The target was subunit 31 of the Mediator of RNA polymerase II transcription from Galdieria, possibly just one domain of it. The binding site was mostly helical, with acidic and aromatic side chains lying near a basic loop.

Target sequence: MEHSPITEKERFELELELLESFANPMYIHYLAQSGLLDDPAFQRYLHYLQYWQRKPYVYYVEFPHALAFLKLLQVESFRQAMKRQEFALMVYQQQVCSEITCNGK

The binder was a nanobody of 116 residues, which started as: EVQLVESGGGLVQAGGSLGLSCSASGLIFSQTDMGWYRQAPGKQREFVARIYIRGLTDYADTVKGRFTISRDNAKNTVYLQMNSLKPEDTAVYYCSSLDIDDNEYWGQGTLVTVSS

A model of the two together, with the target as the first chain:
Amino acid sequence: MEHSPITEKERFELELELLESFANPMYIHYLAQSGLLDDPAFQRYLHYLQYWQRKPYVYYVEFPHALAFLKLLQVESFRQAMKRQEFALMVYQQQVCSEITCNGK
Amino acid sequence: EVQLVESGGGLVQAGGSLGLSCSASGLIFSQTDMGWYRQAPGKQREFVARIYIRGLTDYADTVKGRFTISRDNAKNTVYLQMNSLKPEDTAVYYCSSLDIDDNEYWGQGTLVTVSS
């Protein structure tokens, strides 16, 4: 998070970019391994970001899976499970199959 | 305990202006959507205006262009500036809040009377 004076528009866009990065399970895995998901301040920030779930902000979200993962990030067992690369890869593979209508037989 | 306290109501002549304020306590104001509703005698409560966490606004068609909602997060206060008032704007005006967890809270209201 930047410490320089920035406009409200710039803050809005940066928050949206961060939110949409949660659509990538491997990025969530990185955050989990770094210990950031264990930080209570970051957990409060994740709770705050839930305002993107409602109108009008939901209409700006390009990647709907970001909102789904944001909900999962509120759950401690999910945050802990995402520390494991095998679990994160499974989540990533399930996401890719769902988006492509996977025939993976 | 969440408390919302409206003020600024009163008697005003048609065509006049009036500013309402709502002071909030017991909530995280910067993480709360704020709004104004009104209830005329014998009628159902109706939406007037809403201001969302990041400052986007929404208005009822009947007040658009005449009313302006704003917020001051440093003072935990939401405002409703009412211009070009009409007798049909006469109502009790209620402040409302909706937090991130979808908890809704209401003030006790402030009476606005617009005389012909």

Every structure and binding outcome described here was computed, and none was measured. Residues are numbered sequentially along each chain, without an antibody numbering scheme.

On the target, helices supplied Glu8, Arg11, Phe12, Glu15, His47, Tyr48, Gln50, Tyr51, Pro56 and Tyr57, and the loop supplied Arg54 and Lys55. Each chain had an Arg54: the binder's paired with target glutamates, while the target's formed salt bridges with binder Asp33 and Asp102. Each mutant was made from, and compared with, the best design so far, called the parent sequence.

With Q31L, binding was expected to fall far below that of the parent sequence. Binder Gln31, in CDR1, had rested against target Tyr48, whereas the mutant could not be placed confidently on the target. Leucine can also lie against an aromatic ring, so the loss may mean that this position benefited from a polar tip.

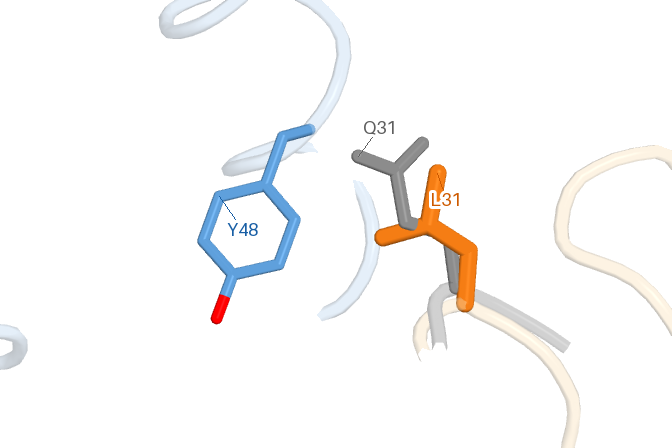
The Q31L swap beside target Tyr48, with the old side chain in gray, the new one in orange and target residues in blue. In every panel, a dashed line is a polar contact in that particular model; the text counts only contacts that most of the models share.

Carrying D99S, the modelled complex appeared much less stable. Binder Asp99, in CDR3, had hydrogen-bonded through the backbone to target Arg54, and the serine version had no reliable binding geometry. A backbone bond does not itself need aspartate, so the side chain may have helped shape the loop or supplied useful charge near the arginine.

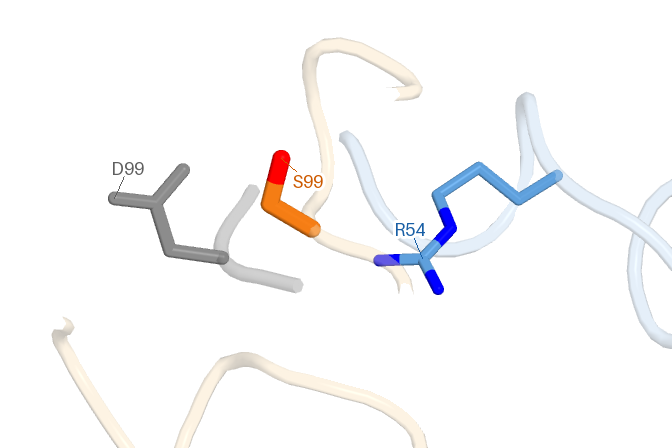
The D99S swap with target Arg54.

The G55A mutant probably bound worse, according to the prediction. Binder Gly55, in CDR2, had only grazed target Tyr57, and with alanine the binding arrangement became uncertain. So faint a contact explains little, but glycine can adopt backbone angles that other residues resist, which this loop may have required.

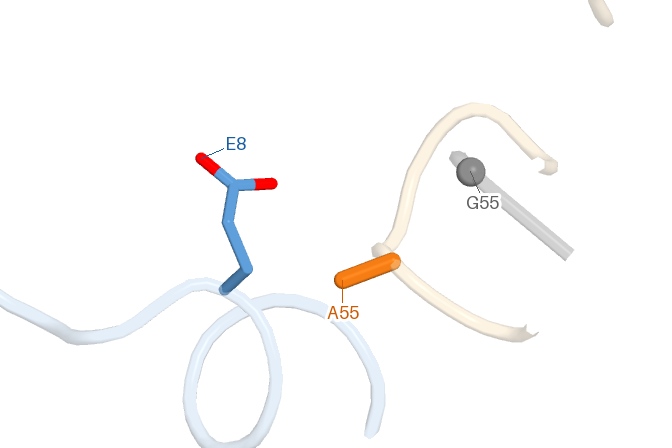
The G55A swap with target Glu8.

The Y52F mutant was predicted to bind less well than the parent sequence. Binder Tyr52, in CDR2, had lain against target Pro56 and Tyr57, but no dependable placement emerged with phenylalanine. The swap removed only a hydroxyl, which had no identified hydrogen bond to the target, so the contacts left this loss unexplained.

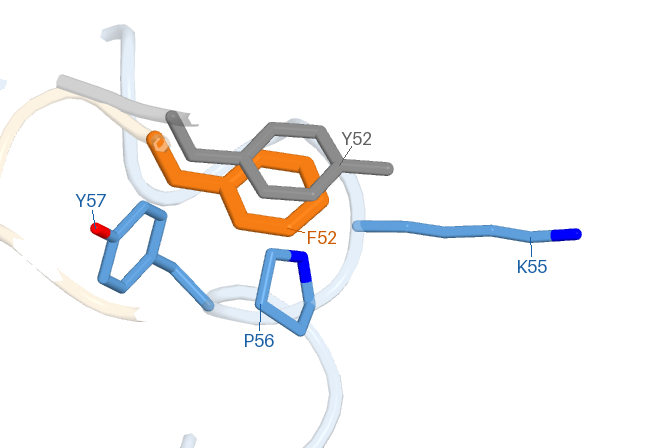
The Y52F swap with target Lys55, Pro56 and Tyr57.

For mutant I100K, computed binding was greatly diminished. Binder Ile100, in CDR3, had nestled against target His47 and Tyr48, while the lysine version found no convincing fit. A charged amine was probably a poor match for this patch of rings, particularly with the target's positive Arg54 nearby.

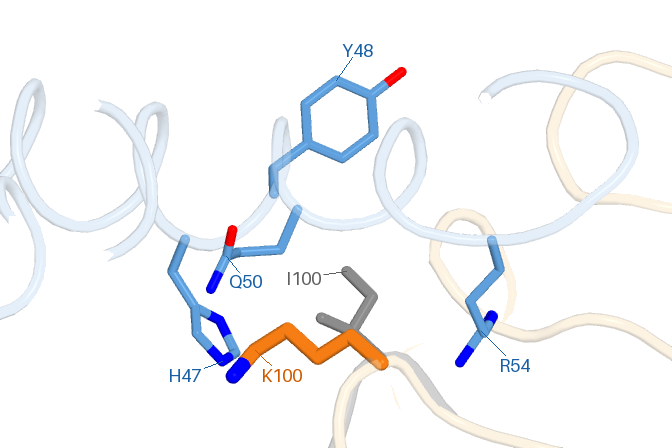
The I100K swap, overlaid on the parent's pose, with target His47, Tyr48, Gln50 and Arg54.

Once D102N was introduced, binding was expected to increase. In CDR3, the salt bridge from binder Asp102 to target Arg54 became a hydrogen bond from asparagine. Elsewhere, binder Tyr52 gained contact with target Lys55, and binder Arg54 lost its hydrogen bond to target Tyr48. With binder Asp33 already countering the target's arginine, a neutral partner may have sufficed while easing repulsion within the acidic CDR3. This mutant became the parent sequence.

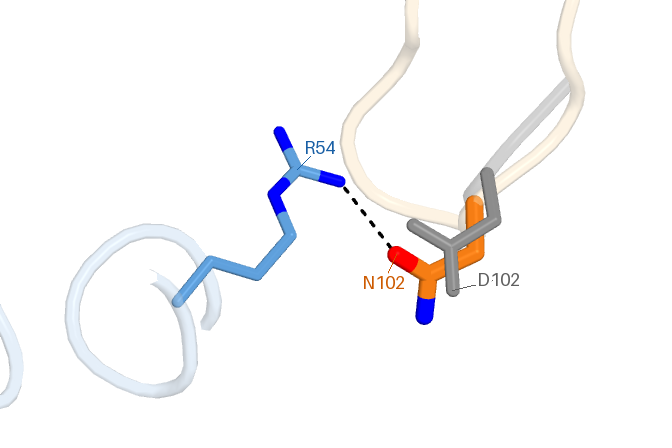
The D102N swap with target Arg54.

With G55F, the predicted complex looked far less stable than that of the new parent sequence. In place of the binder glycine's glancing contact with target Tyr57, there was no trustworthy arrangement at all. Since both a methyl group and a large ring had fared poorly here, the loop probably depended on glycine's small size or backbone freedom.

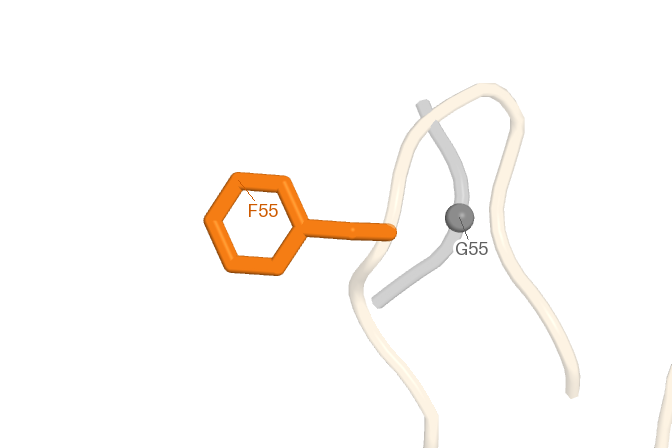
The G55F swap, overlaid on the parent's pose, with no target residue near enough to draw.

The I100L mutant probably bound better, as modelled. In the parent sequence, binder Ile100 by now leaned only on target His47, whereas leucine reached His47, Tyr48 and Tyr51. Leucine branches farther from the backbone, which apparently spread the same hydrophobic bulk more effectively over these rings. Together with the lysine result, this suggested that both greasiness and shape mattered. The swap joined D102N in the parent sequence.

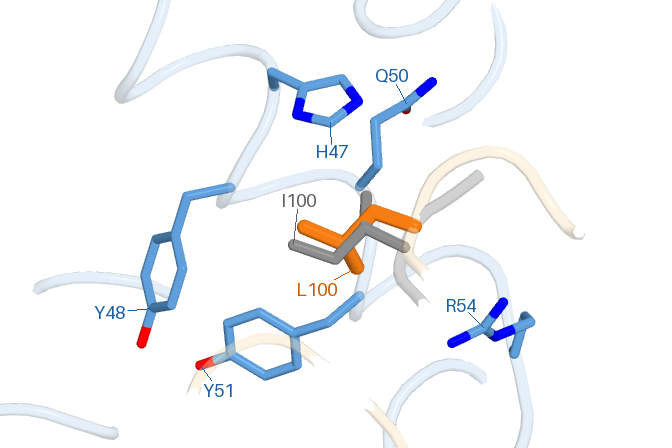
The I100L swap with target His47, Tyr48, Gln50, Tyr51 and Arg54.

The R50F mutant was predicted to bind much more weakly. Binder Arg50, in CDR2, had sat close to the similarly charged target Lys55, and phenylalanine made no lasting contact with the target. Binder Arg54 also traded its hydrogen bond to target Tyr51 for one to Tyr48. Removing an apparent repulsion therefore did not help, perhaps because Arg50 supported the surrounding binder structure.

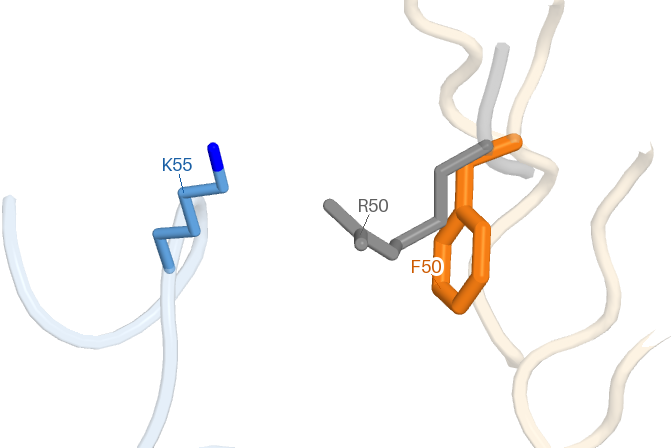
The R50F swap with target Lys55.

In mutant L98G, predicted binding was sharply reduced. Binder Leu98, in CDR3, had pressed against target Arg54, and the glycine version lacked a well-defined position on the target. Removing the side chain took away hydrophobic bulk and added flexibility, either of which could have unsettled the loop.

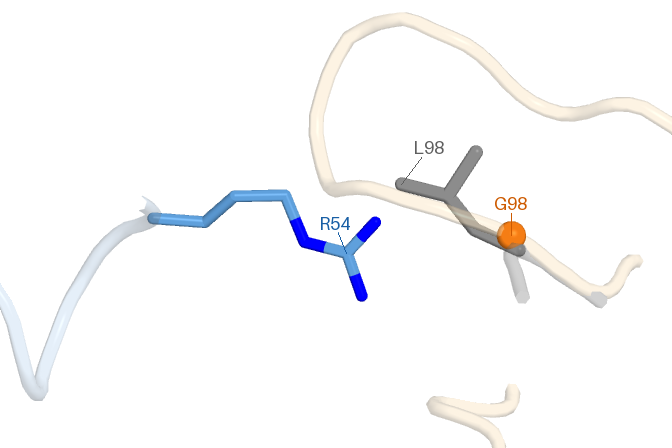
The L98G swap, overlaid on the parent's pose, with target Arg54.

After the D101F swap, binding was expected to drop steeply. Binder Asp101, in CDR3, had both touched and hydrogen-bonded to target His47, but the mutant could not be docked with confidence. Phenylalanine cannot make that side-chain bond, and its ring may have been too large for the position.

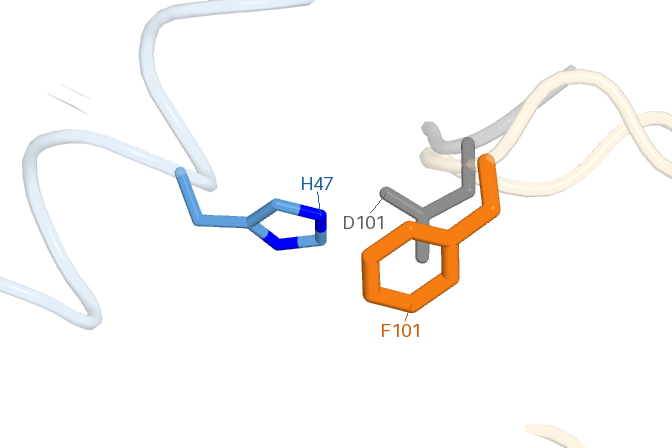
The D101F swap, overlaid on the parent's pose, with target His47.

Carrying R54I, the computed complex appeared far less stable. Binder Arg54, in CDR2, had formed salt bridges with target Glu8 and Glu15, despite lying against the positive Arg11. It had also rested on target Tyr51 and Tyr57, hydrogen-bonding to the former and, through the backbone, to the latter. Isoleucine gave no credible binding arrangement, presumably because it lacked both the reach and the charge.

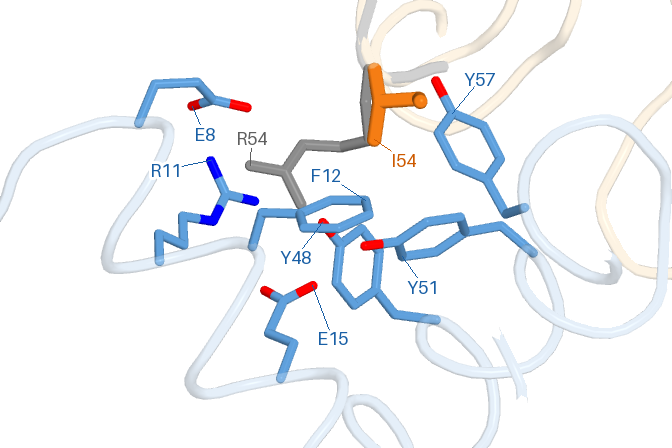
The R54I swap, overlaid on the parent's pose, with target Glu8, Arg11, Phe12, Glu15, Tyr48, Tyr51 and Tyr57.

The R54F mutant probably bound much worse, by the same kind of prediction. The binder arginine's network of salt bridges and hydrogen bonds again gave way to an uncertain placement. A ring might have suited the target's tyrosines, but it could not pair with Glu8 and Glu15. Both swaps thus pointed to a need for a long, positive side chain.

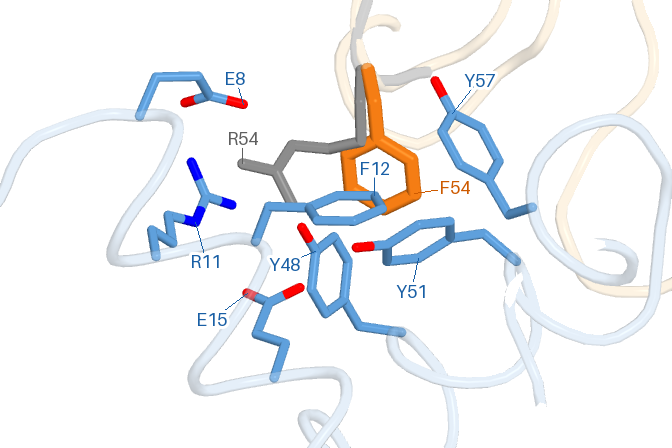
The R54F swap, overlaid on the parent's pose, with target Glu8, Arg11, Phe12, Glu15, Tyr48, Tyr51 and Tyr57.

The D58G mutant was computed to bind far less well. Binder Asp58, in CDR2, had just brushed target Lys55. Glycine kept no consistent target contact, and binder Arg50 no longer sat near that lysine. These small changes hardly explained so large a loss, although the aspartate may have balanced the neighboring positive charges or steadied the binder's backbone.

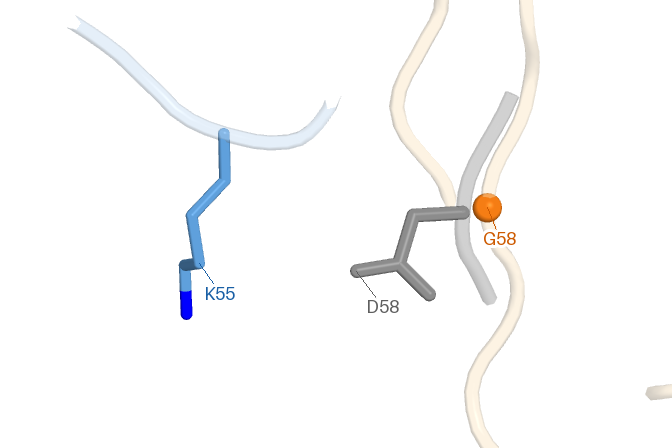
The D58G swap with target Lys55.

For mutant L56D, modelled binding was enhanced. Binder Leu56, in CDR2, had lain on target Pro56 and Tyr57, and aspartate kept those contacts while adding a hydrogen bond to Tyr57. Binder Arg54 also shifted its packing from target Arg11 to Phe12. The position evidently had room for a polar group, and the new bond plausibly contributed to the gain. The swap was carried into the parent sequence alongside D102N+I100L.

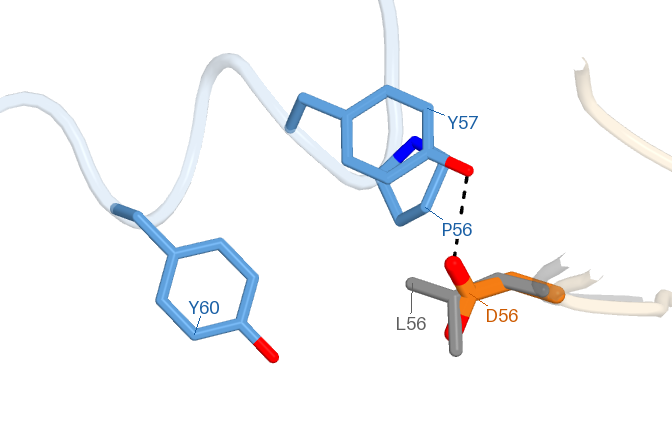
The L56D swap with target Pro56, Tyr57 and Tyr60.

With D101Q in place, binding was expected to decrease. Binder Asp101 had hydrogen-bonded to target His47, whereas glutamine merely rested against it. Like phenylalanine, glutamine was larger and uncharged, so both results suggested that a short carboxylate best met this histidine.

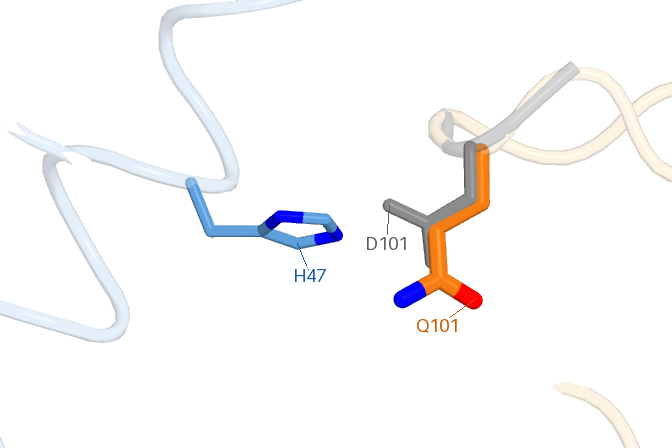
The D101Q swap with target His47.

Carrying L98I, the predicted complex appeared about as stable as before, and the parent sequence was retained. Binder Leu98 had made firm contact with target Arg54, which isoleucine only skimmed. Given the large loss with glycine, hydrophobic bulk here seemed to matter more than close contact with the arginine.

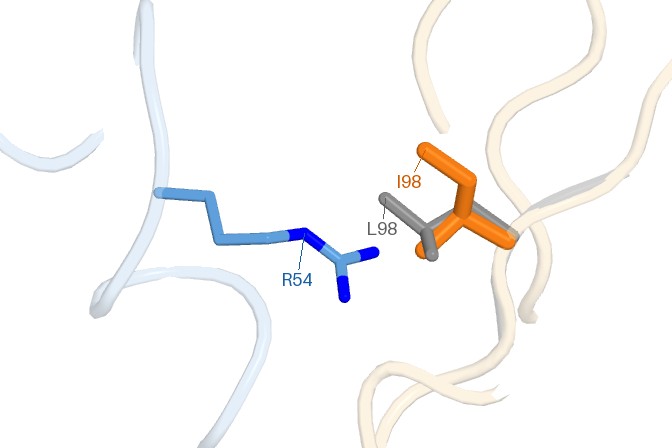
The L98I swap with target Arg54.

The best design overall was L56D+I100L+D102N. It was predicted to bind far better than the starting nanobody, with moderate confidence in the modelled interface.

Final sequence: EVQLVESGGGLVQAGGSLGLSCSASGLIFSQTDMGWYRQAPGKQREFVARIYIRGDTDYADTVKGRFTISRDNAKNTVYLQMNSLKPEDTAVYYCSSLDLDNNEYWGQGTLVTVSS

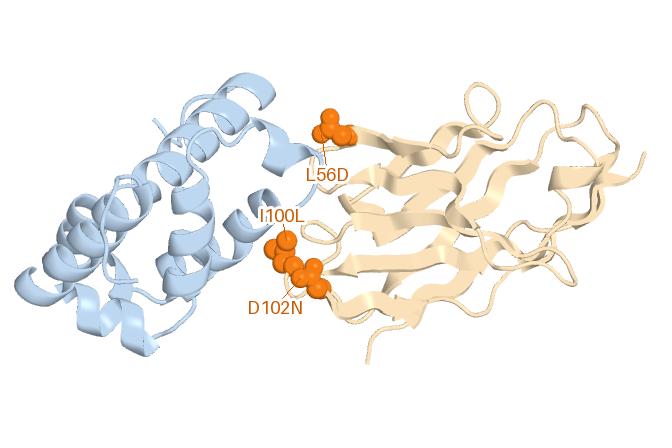
The whole final complex, with the target in pale blue, the binder in pale orange and the side chains that differ from the start as orange spheres.

Taken together, the predictions favored a binder anchored by arginine at position 54, pairing with target Glu8 and Glu15 and lying among Phe12, Tyr51 and Tyr57. Around target Pro56 and Tyr57, they favored tyrosine at binder position 52 and a hydrogen-bonding aspartate at 56, with glycine kept at 55. The target's His47, Tyr48 and Tyr51 were best served by leucine at binder position 100, supported by Gln31, the untested Ile53 and a short, acidic Asp101 facing the histidine.

The target's basic loop suited a mixture of charged, neutral and hydrophobic partners. Its Arg54 was met by a salt bridge from binder Asp33, a backbone bond involving Asp99, a neutral hydrogen bond from Asn102 and leucine at 98, where isoleucine did about as well. Its Lys55 formed a salt bridge with binder Asp58 in the final model.

The predictions argued against hydrophobic replacements for binder Gln31, Arg50, Arg54 or Asp101, against lysine at 100 and against adding a side chain at 55. They also disfavored trimming Tyr52 to phenylalanine, Asp99 to serine, or Asp58 or Leu98 to glycine. What they favored were modest changes of shape or polarity that kept side chains about the same size and left the arginine anchor intact.